Editing a nanobody against an alanine N-acetyltransferase

The target was the [ribosomal protein bS18]-alanine N-acetyltransferase from Saccharospirillum.

Target sequence: MKLLPARVDDFNALVILDAEAGPHPWSVMALQQALKESRVWQIEHDGELAGFLVGESVLDESSLLHLAVARAYQGRGLARQALKHWLVQLHRLGQQRCILEVRPSNVPALAVYQGLGFTQIGQRRRYYADGEDAWVMALTL

Starting nanobody, numbered sequentially along the chain: QVQLVESGGGLVQAGGSLRLSCAASGFTLSDGNVYWYRQAPGKEREWVAAIYADGGPKEYADSVKGRFTISRDNAKNTVYLQMNSLKPEDTAVYYCYVVGRRHYWGQGTQVTVSA

Predicted structure:
Amino acid sequence: MKLLPARVDDFNALVILDAEAGPHPWSVMALQQALKESRVWQIEHDGELAGFLVGESVLDESSLLHLAVARAYQGRGLARQALKHWLVQLHRLGQQRCILEVRPSNVPALAVYQGLGFTQIGQRRRYYADGEDAWVMALTL
Amino acid sequence: QVQLVESGGGLVQAGGSLRLSCAASGFTLSDGNVYWYRQAPGKEREWVAAIYADGGPKEYADSVKGRFTISRDNAKNTVYLQMNSLKPEDTAVYYCYVVGRRHYWGQGTQVTVSA
Repeated sequence: MKLLPARVDDFNALVILDAEAGPHPWSVMALQQALKESRVWQIEHDGELAGFLVGESVLDESSLLHLAVARAYQGRGLARQALKHWLVQLHRLGQQRCILEVRPSNVPALAVYQGLGFTQIGQRRRYYADGEDAWVMALTL
Repeated sequence: QVQLVESGGGLVQAGGSLRLSCAASGFTLSDGNVYWYRQAPGKEREWVAAIYADGGPKEYADSVKGRFTISRDNAKNTVYLQMNSLKPEDTAVYYCYVVGRRHYWGQGTQVTVSA
């Protein structure tokens, strides 16, 4: 498994991957902008595109904005491995903590985040377009 | 049996309009996200428009923004792509891609825009 900077040319493939990966794909326009701003990392497994994550850092705090694993590669621990690799890089760069928002209904994602040591630090009511709340989670790096 | 039936393609002069339809049977479109893609000869398939099940904003590629409108008629279990002010560069096979519990591609419908 490799975590590599995604290229703008990967846009259309990443949209298809994200649409298939789960019930709540990231906004297509947000993904396009994140690619332009070099905030997307692709997950490679055996030389194939297996997923991606979107993240950003402001001062000493980083945010995981989105994480998706291609449907064919789900259930193999790739999301955990990729996020762990990214968090190690953030620590090496001097980042102090990582934060994220997640749907309480996204049980697979919660298991990954909790397993890596993220804990809930807050909640945003009716955060998502369909009215679901977001849990705000953090990890000290 | 699940079916996704695209229609409304054809030949049109530049500046004209077409309305593409993507009608589903065997599953409910309102539970899924619907994307339009297009593929011109010799090019990769590219994203055109999206409408989301969760009620988020409709989204469009920059090349079609202001000219194309995606919409959903839940009573007819159909998604539409209204294409106005068509240009020769819009010539492509247009694909409906529906993602819910399962995902489906349509067979595509040809749009040809003559100068």

Every structure and every effect on binding described here was predicted by computation, and none was measured.

The first candidate carried Y52→R in the nanobody's CDR2, an edit predicted to be harmful relative to its parent, the starting design. Y52 had made a hydrogen bond to the backbone of target V28. With arginine, the complex could not be modelled with confidence. A long, flexible side chain may have been a poor substitute for a ring that holds its hydroxyl in place.

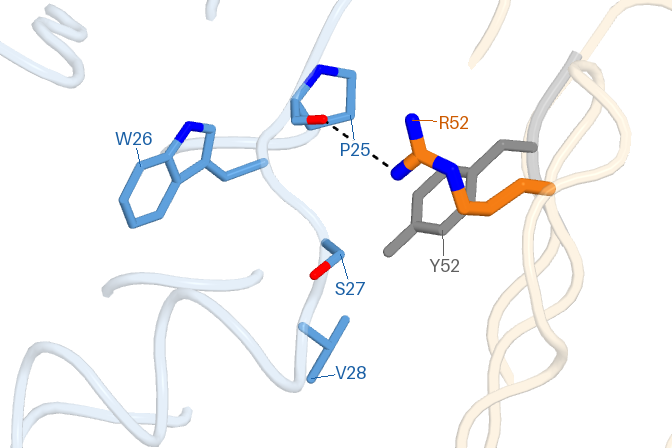
Y52→R near target P25, W26, S27 and V28, with the old side chain gray, the new one orange and target residues blue. These views use one predicted model apiece and draw its polar contacts as dashes; a bond that most other predictions lack is treated as absent in the text.

E59→V, also in CDR2, was computed to be unfavorable. The parent's glutamate lay against target S27 and M29, hydrogen bonding to S27 and to the backbone of V28 and M29. The candidate had no reliable pose, but valine's short hydrocarbon side chain offers nothing that could replace those bonds.

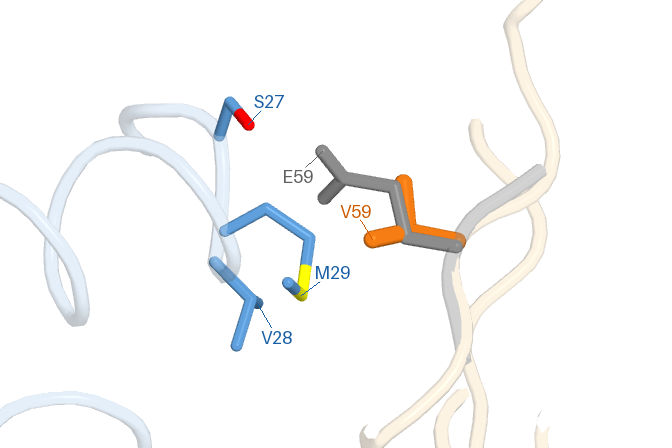
E59→V laid onto the parent's pose, with target S27, V28 and M29.

The next candidate, E59→Q, was predicted to be harmful as well. Glutamine keeps glutamate's length, but swaps a carboxylate oxygen for a hydrogen bond donor and loses the charge. Its placement was uncertain, which suggested that the target's S27 to M29 stretch called for the carboxylate itself, a good partner for backbone NH groups.

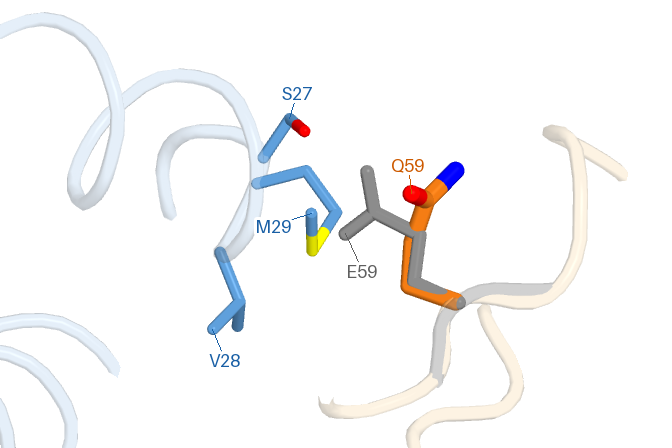
E59→Q laid onto the parent's pose, with target S27, V28 and M29.

G56→V and E59→L were made together in CDR2, and the pair was computed to be unfavorable. G56 had only grazed target A129, while leucine removed the polar group with which E59 engaged target S27, V28 and M29. No dependable pose emerged. The loss of glutamate was a plausible cause, though the two edits could not be separated.

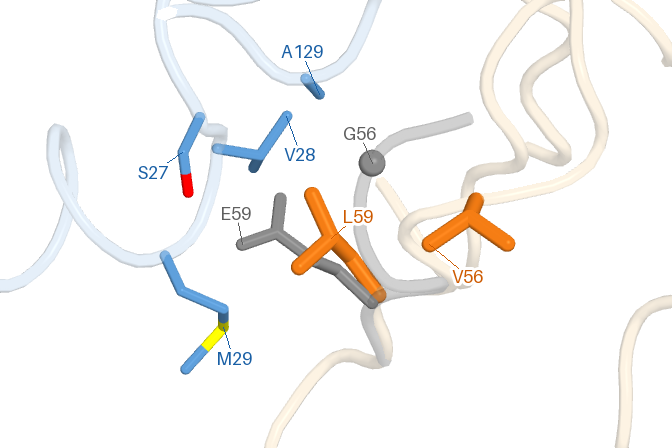
G56→V and E59→L laid onto the parent's pose, with target S27, V28, M29 and A129.

In CDR3, Y97→K was predicted to be harmful. The tyrosine had both rested against target E20 and hydrogen bonded to it. Lysine could in principle pair with that glutamate, yet the resulting model was unreliable. An opposite charge apparently did not make up for the ring's flat surface and well placed hydroxyl.

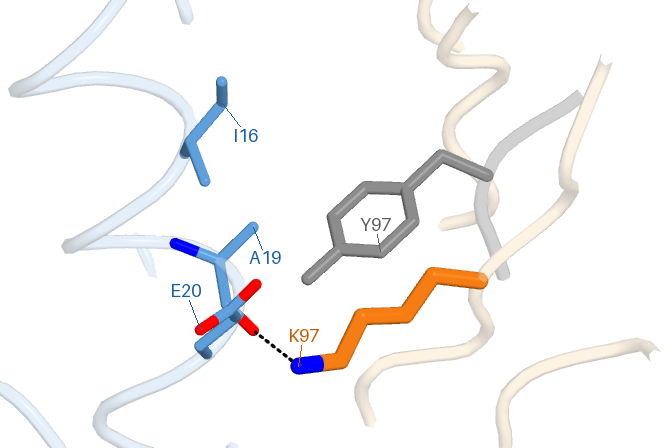
Y97→K near target I16, A19 and E20.

The computed effect of G56→D was unfavorable. Glycine's light touch on target A129 left little to lose, and the candidate had no trustworthy pose, so the contacts gave no explanation. A negative charge may have been unwelcome in a loop that already carried D54 and lay near target D130.

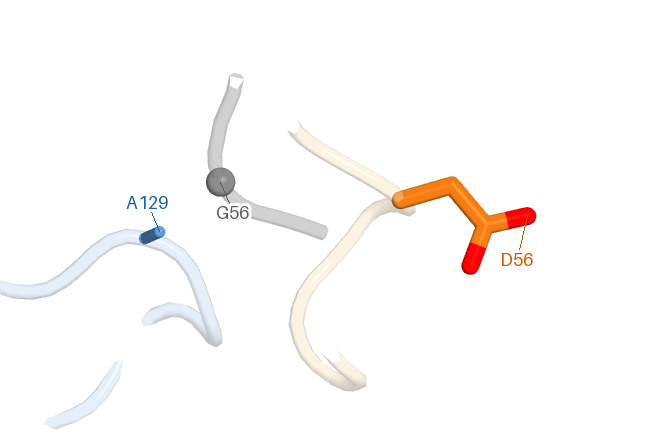
G56→D laid onto the parent's pose, with target A129.

V99→Y, in CDR3, was predicted to be harmful. Valine had sat against A19 on a target helix, a close meeting of small nonpolar side chains. The tyrosine candidate could not be placed with confidence, perhaps because the ring needed more room than this spot allowed.

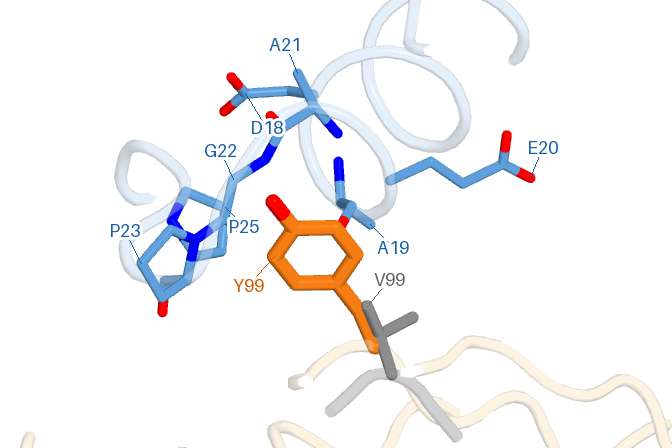
V99→Y laid onto the parent's pose, with target residues D18 to P23 and P25.

Back in CDR2, D54→V was computed to be unfavorable. The aspartate had lain against D130 in a target loop, and its replacement left the binding mode uncertain. Removing one of two neighboring acids might have looked attractive, but the result suggested that this site valued something in aspartate that valine lacked.

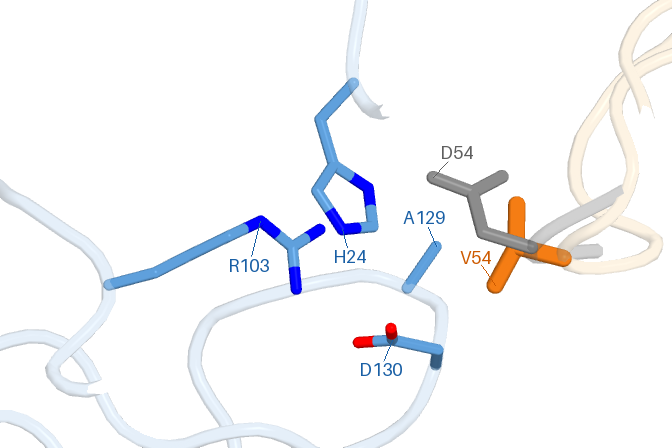
D54→V laid onto the parent's pose, with target H24, R103, A129 and D130.

Next door, G55→S was predicted to be harmful. G55 had merely brushed target A129, and the serine candidate gave no firm pose, so contacts did not account for the result. Glycine can adopt backbone angles that other residues resist, and the CDR2 turn may have relied on that freedom.

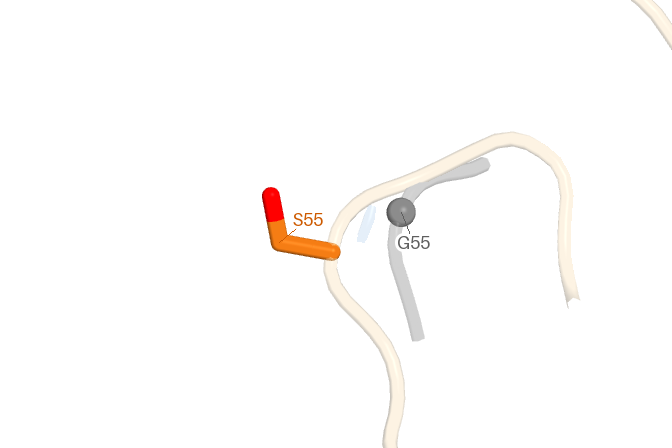
G55→S, with no target residue close enough to be drawn.

For D54→L, the computed effect was unfavorable. Leucine branches at the same carbon as aspartate but is wholly nonpolar, and the parent's contact with target D130 gave way to an uncertain model. Together with valine, this hinted that a greasy side chain did not suit this polar part of the target.

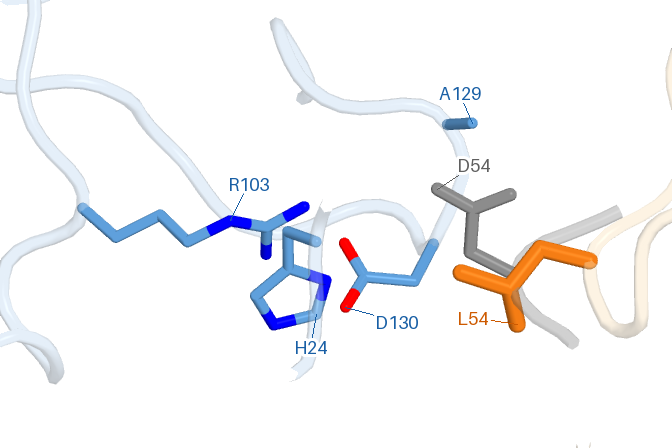
D54→L laid onto the parent's pose, with target H24, R103, A129 and D130.

G56→K was predicted to be very helpful. Where glycine had just skimmed target A129, lysine hydrogen bonded to the backbone of target P25. Its neighbors engaged the same loop, with Y52 settling against P25 and D54 gaining a hydrogen bond to target H24. Meanwhile, the nanobody's Y35 lost contact with target V28, and E59 lost its bond to the backbone of target M29. Lysine's reach and its ability to donate to a carbonyl, both lacking in aspartate, probably helped anchor CDR2. This candidate became the parent.

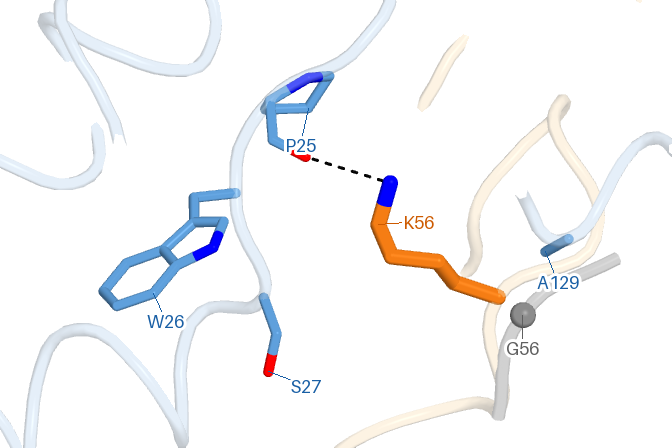
G56→K near target P25, W26, S27 and A129.

R102→N, in CDR3, was computed to be favorable. Arginine and asparagine each made only glancing contact with target R71, so no new interaction explained the gain. Removing a positive charge near another arginine may have eased repulsion. The edit was carried forward alongside K56.

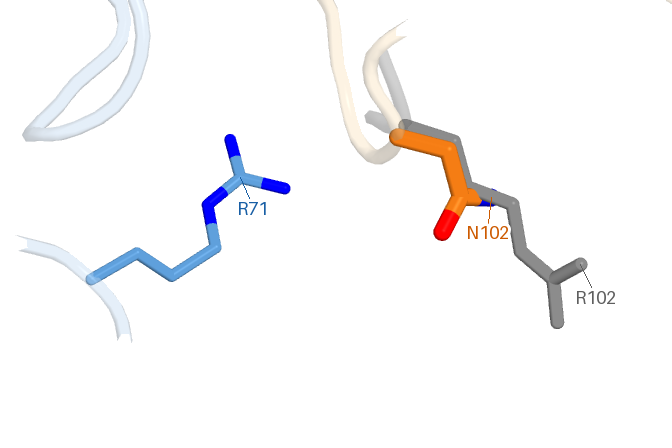
R102→N near target R71.

On this parent, D54→K was predicted to be very harmful. By now the aspartate formed a salt bridge with target R103, hydrogen bonded to target H24 and lay against H24 and D130, while its backbone bonded to that of D130. Lysine kept only a faint touch on D130, and the nanobody's N33 and Y52 both came away from target P25. There were new contacts, from Y35 to target V28, K56 to target S27 and the nanobody's H103 to target R71, but they did not compensate. Reversing the charge opposite an arginine likely unseated the loop.

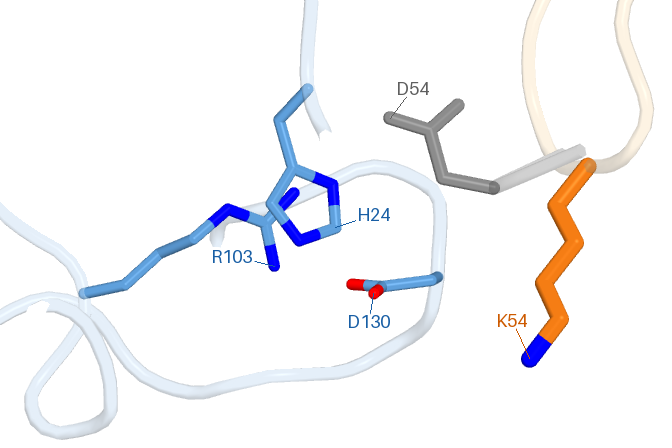
D54→K near target H24, R103 and D130.

The CDR3 pair G100→A and H103→P was computed to be favorable. G100 had grazed target R71, whereas alanine made no consistent contact. Proline rested on target E20 just as histidine had, and Y35 regained its contact with target V28. Both edits restrict the backbone and may have steadied CDR3, but neither was tried alone, so neither could take the credit. Both passed into the new parent.

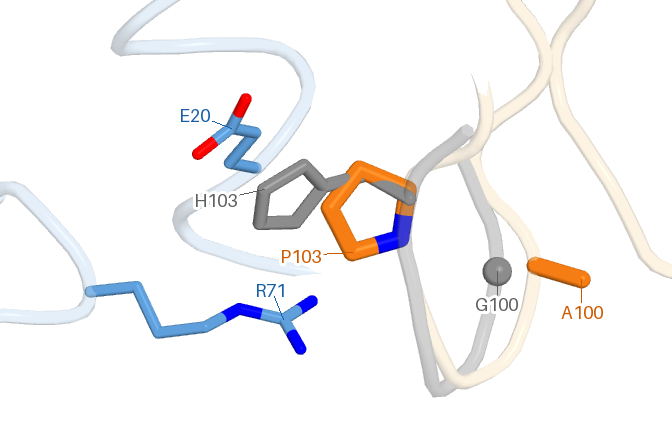
G100→A and H103→P near target E20 and R71.

Combining D54→S with N102→R was predicted to be highly harmful. Serine lost aspartate's links to target H24, R103 and D130 and only brushed A129, while the restored arginine found no steady partner. The nanobody's Y97 also traded its hydrogen bond with target E20 for one to the backbone of target I16. The lost CDR2 contacts looked the likelier cause, though this candidate could not settle that.

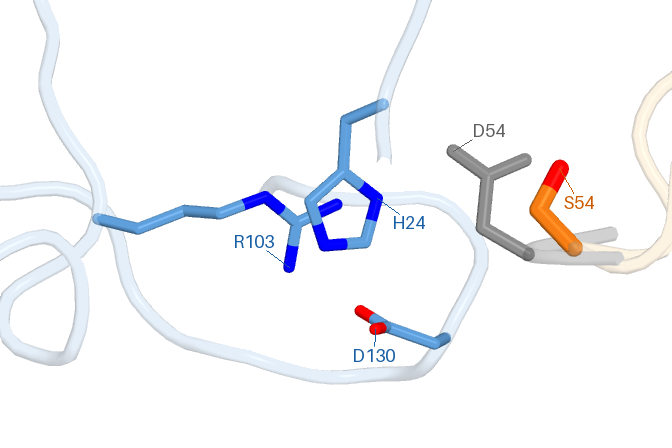
The D54→S edit of this pair, near target H24, R103 and D130.

D54→S alone was computed to be strongly unfavorable, so it needed no help from the arginine. Serine made only slight contact with target A129 and D130, and the salt bridge and hydrogen bonds of D54 were gone. In the framework, Y37 gained a hydrogen bond to the backbone of target N12, while the backbone of R45 lost its bond to that residue. Being small and polar was apparently not enough at position 54, where every replacement had removed the negative charge.

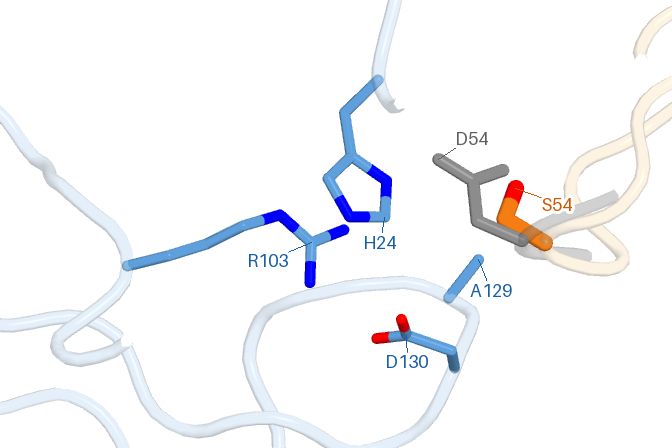
D54→S near target H24, R103, A129 and D130.

D54→L, now tried on the current parent, was predicted to be very harmful. The nanobody adopted a different pose, in which leucine lay against target I121 and V136 and its backbone hydrogen bonded to target R97. Leucine had found nonpolar company, but away from target H24, R103 and D130, suggesting that the aspartate helped determine where the nanobody sat.

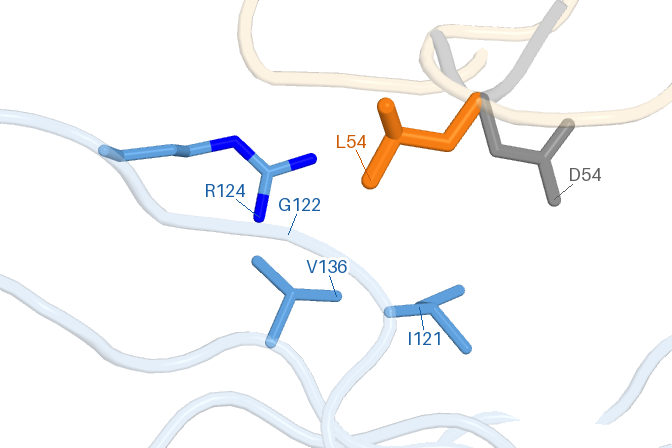
D54→L with the parent laid onto the new pose, near target I121, G122, R124 and V136.

The best design overall carried G56→K, G100→A, R102→N and H103→P. It was predicted to bind far better than the starting nanobody, and its interface was modelled with confidence.

Final sequence: QVQLVESGGGLVQAGGSLRLSCAASGFTLSDGNVYWYRQAPGKEREWVAAIYADGKPKEYADSVKGRFTISRDNAKNTVYLQMNSLKPEDTAVYYCYVVARNPYWGQGTQVTVSA

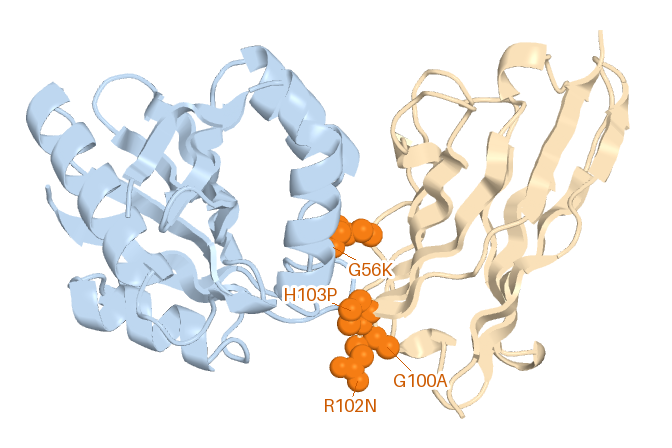
The whole final complex, with the target pale blue, the nanobody pale orange and the side chains that differ from the start as orange spheres.

Taken together, the predictions favored a CDR2 that met the target's loops with specific polar groups. That meant aspartate at 54 for target H24, R103 and D130, and glutamate at 59 for target S27 and the backbone of V28 and M29. It also meant lysine at 56 to reach the backbone of target P25, tyrosine at 52 to lie on P25 and bond to the V28 backbone, and glycine at 55.

Against the target's helices, the predictions favored tyrosine at 97 for I16 and E20, and a compact valine at 99 for A19. The rest of CDR3 fared best with asparagine at 102 and with A100 and P103 as a pair. Other nanobody residues supported the final model but were never edited, so their importance went untested. Y35, Y37, W47 and W105 covered a nonpolar patch formed by target F11, V15, I16, A19, V28 and M29. N33 engaged target P23 and P25, the backbones of R45 and W47 bonded to target N12, and that of R101 bonded to target R71.

Above all, the predictions argued against removing the carboxylate at 54 or 59, even for a polar substitute such as serine at 54 or glutamine at 59. They also disfavored trading the tyrosines at 52 and 97 for flexible positive side chains, or placing serine at 55, aspartate at 56 or a bulky ring at 99.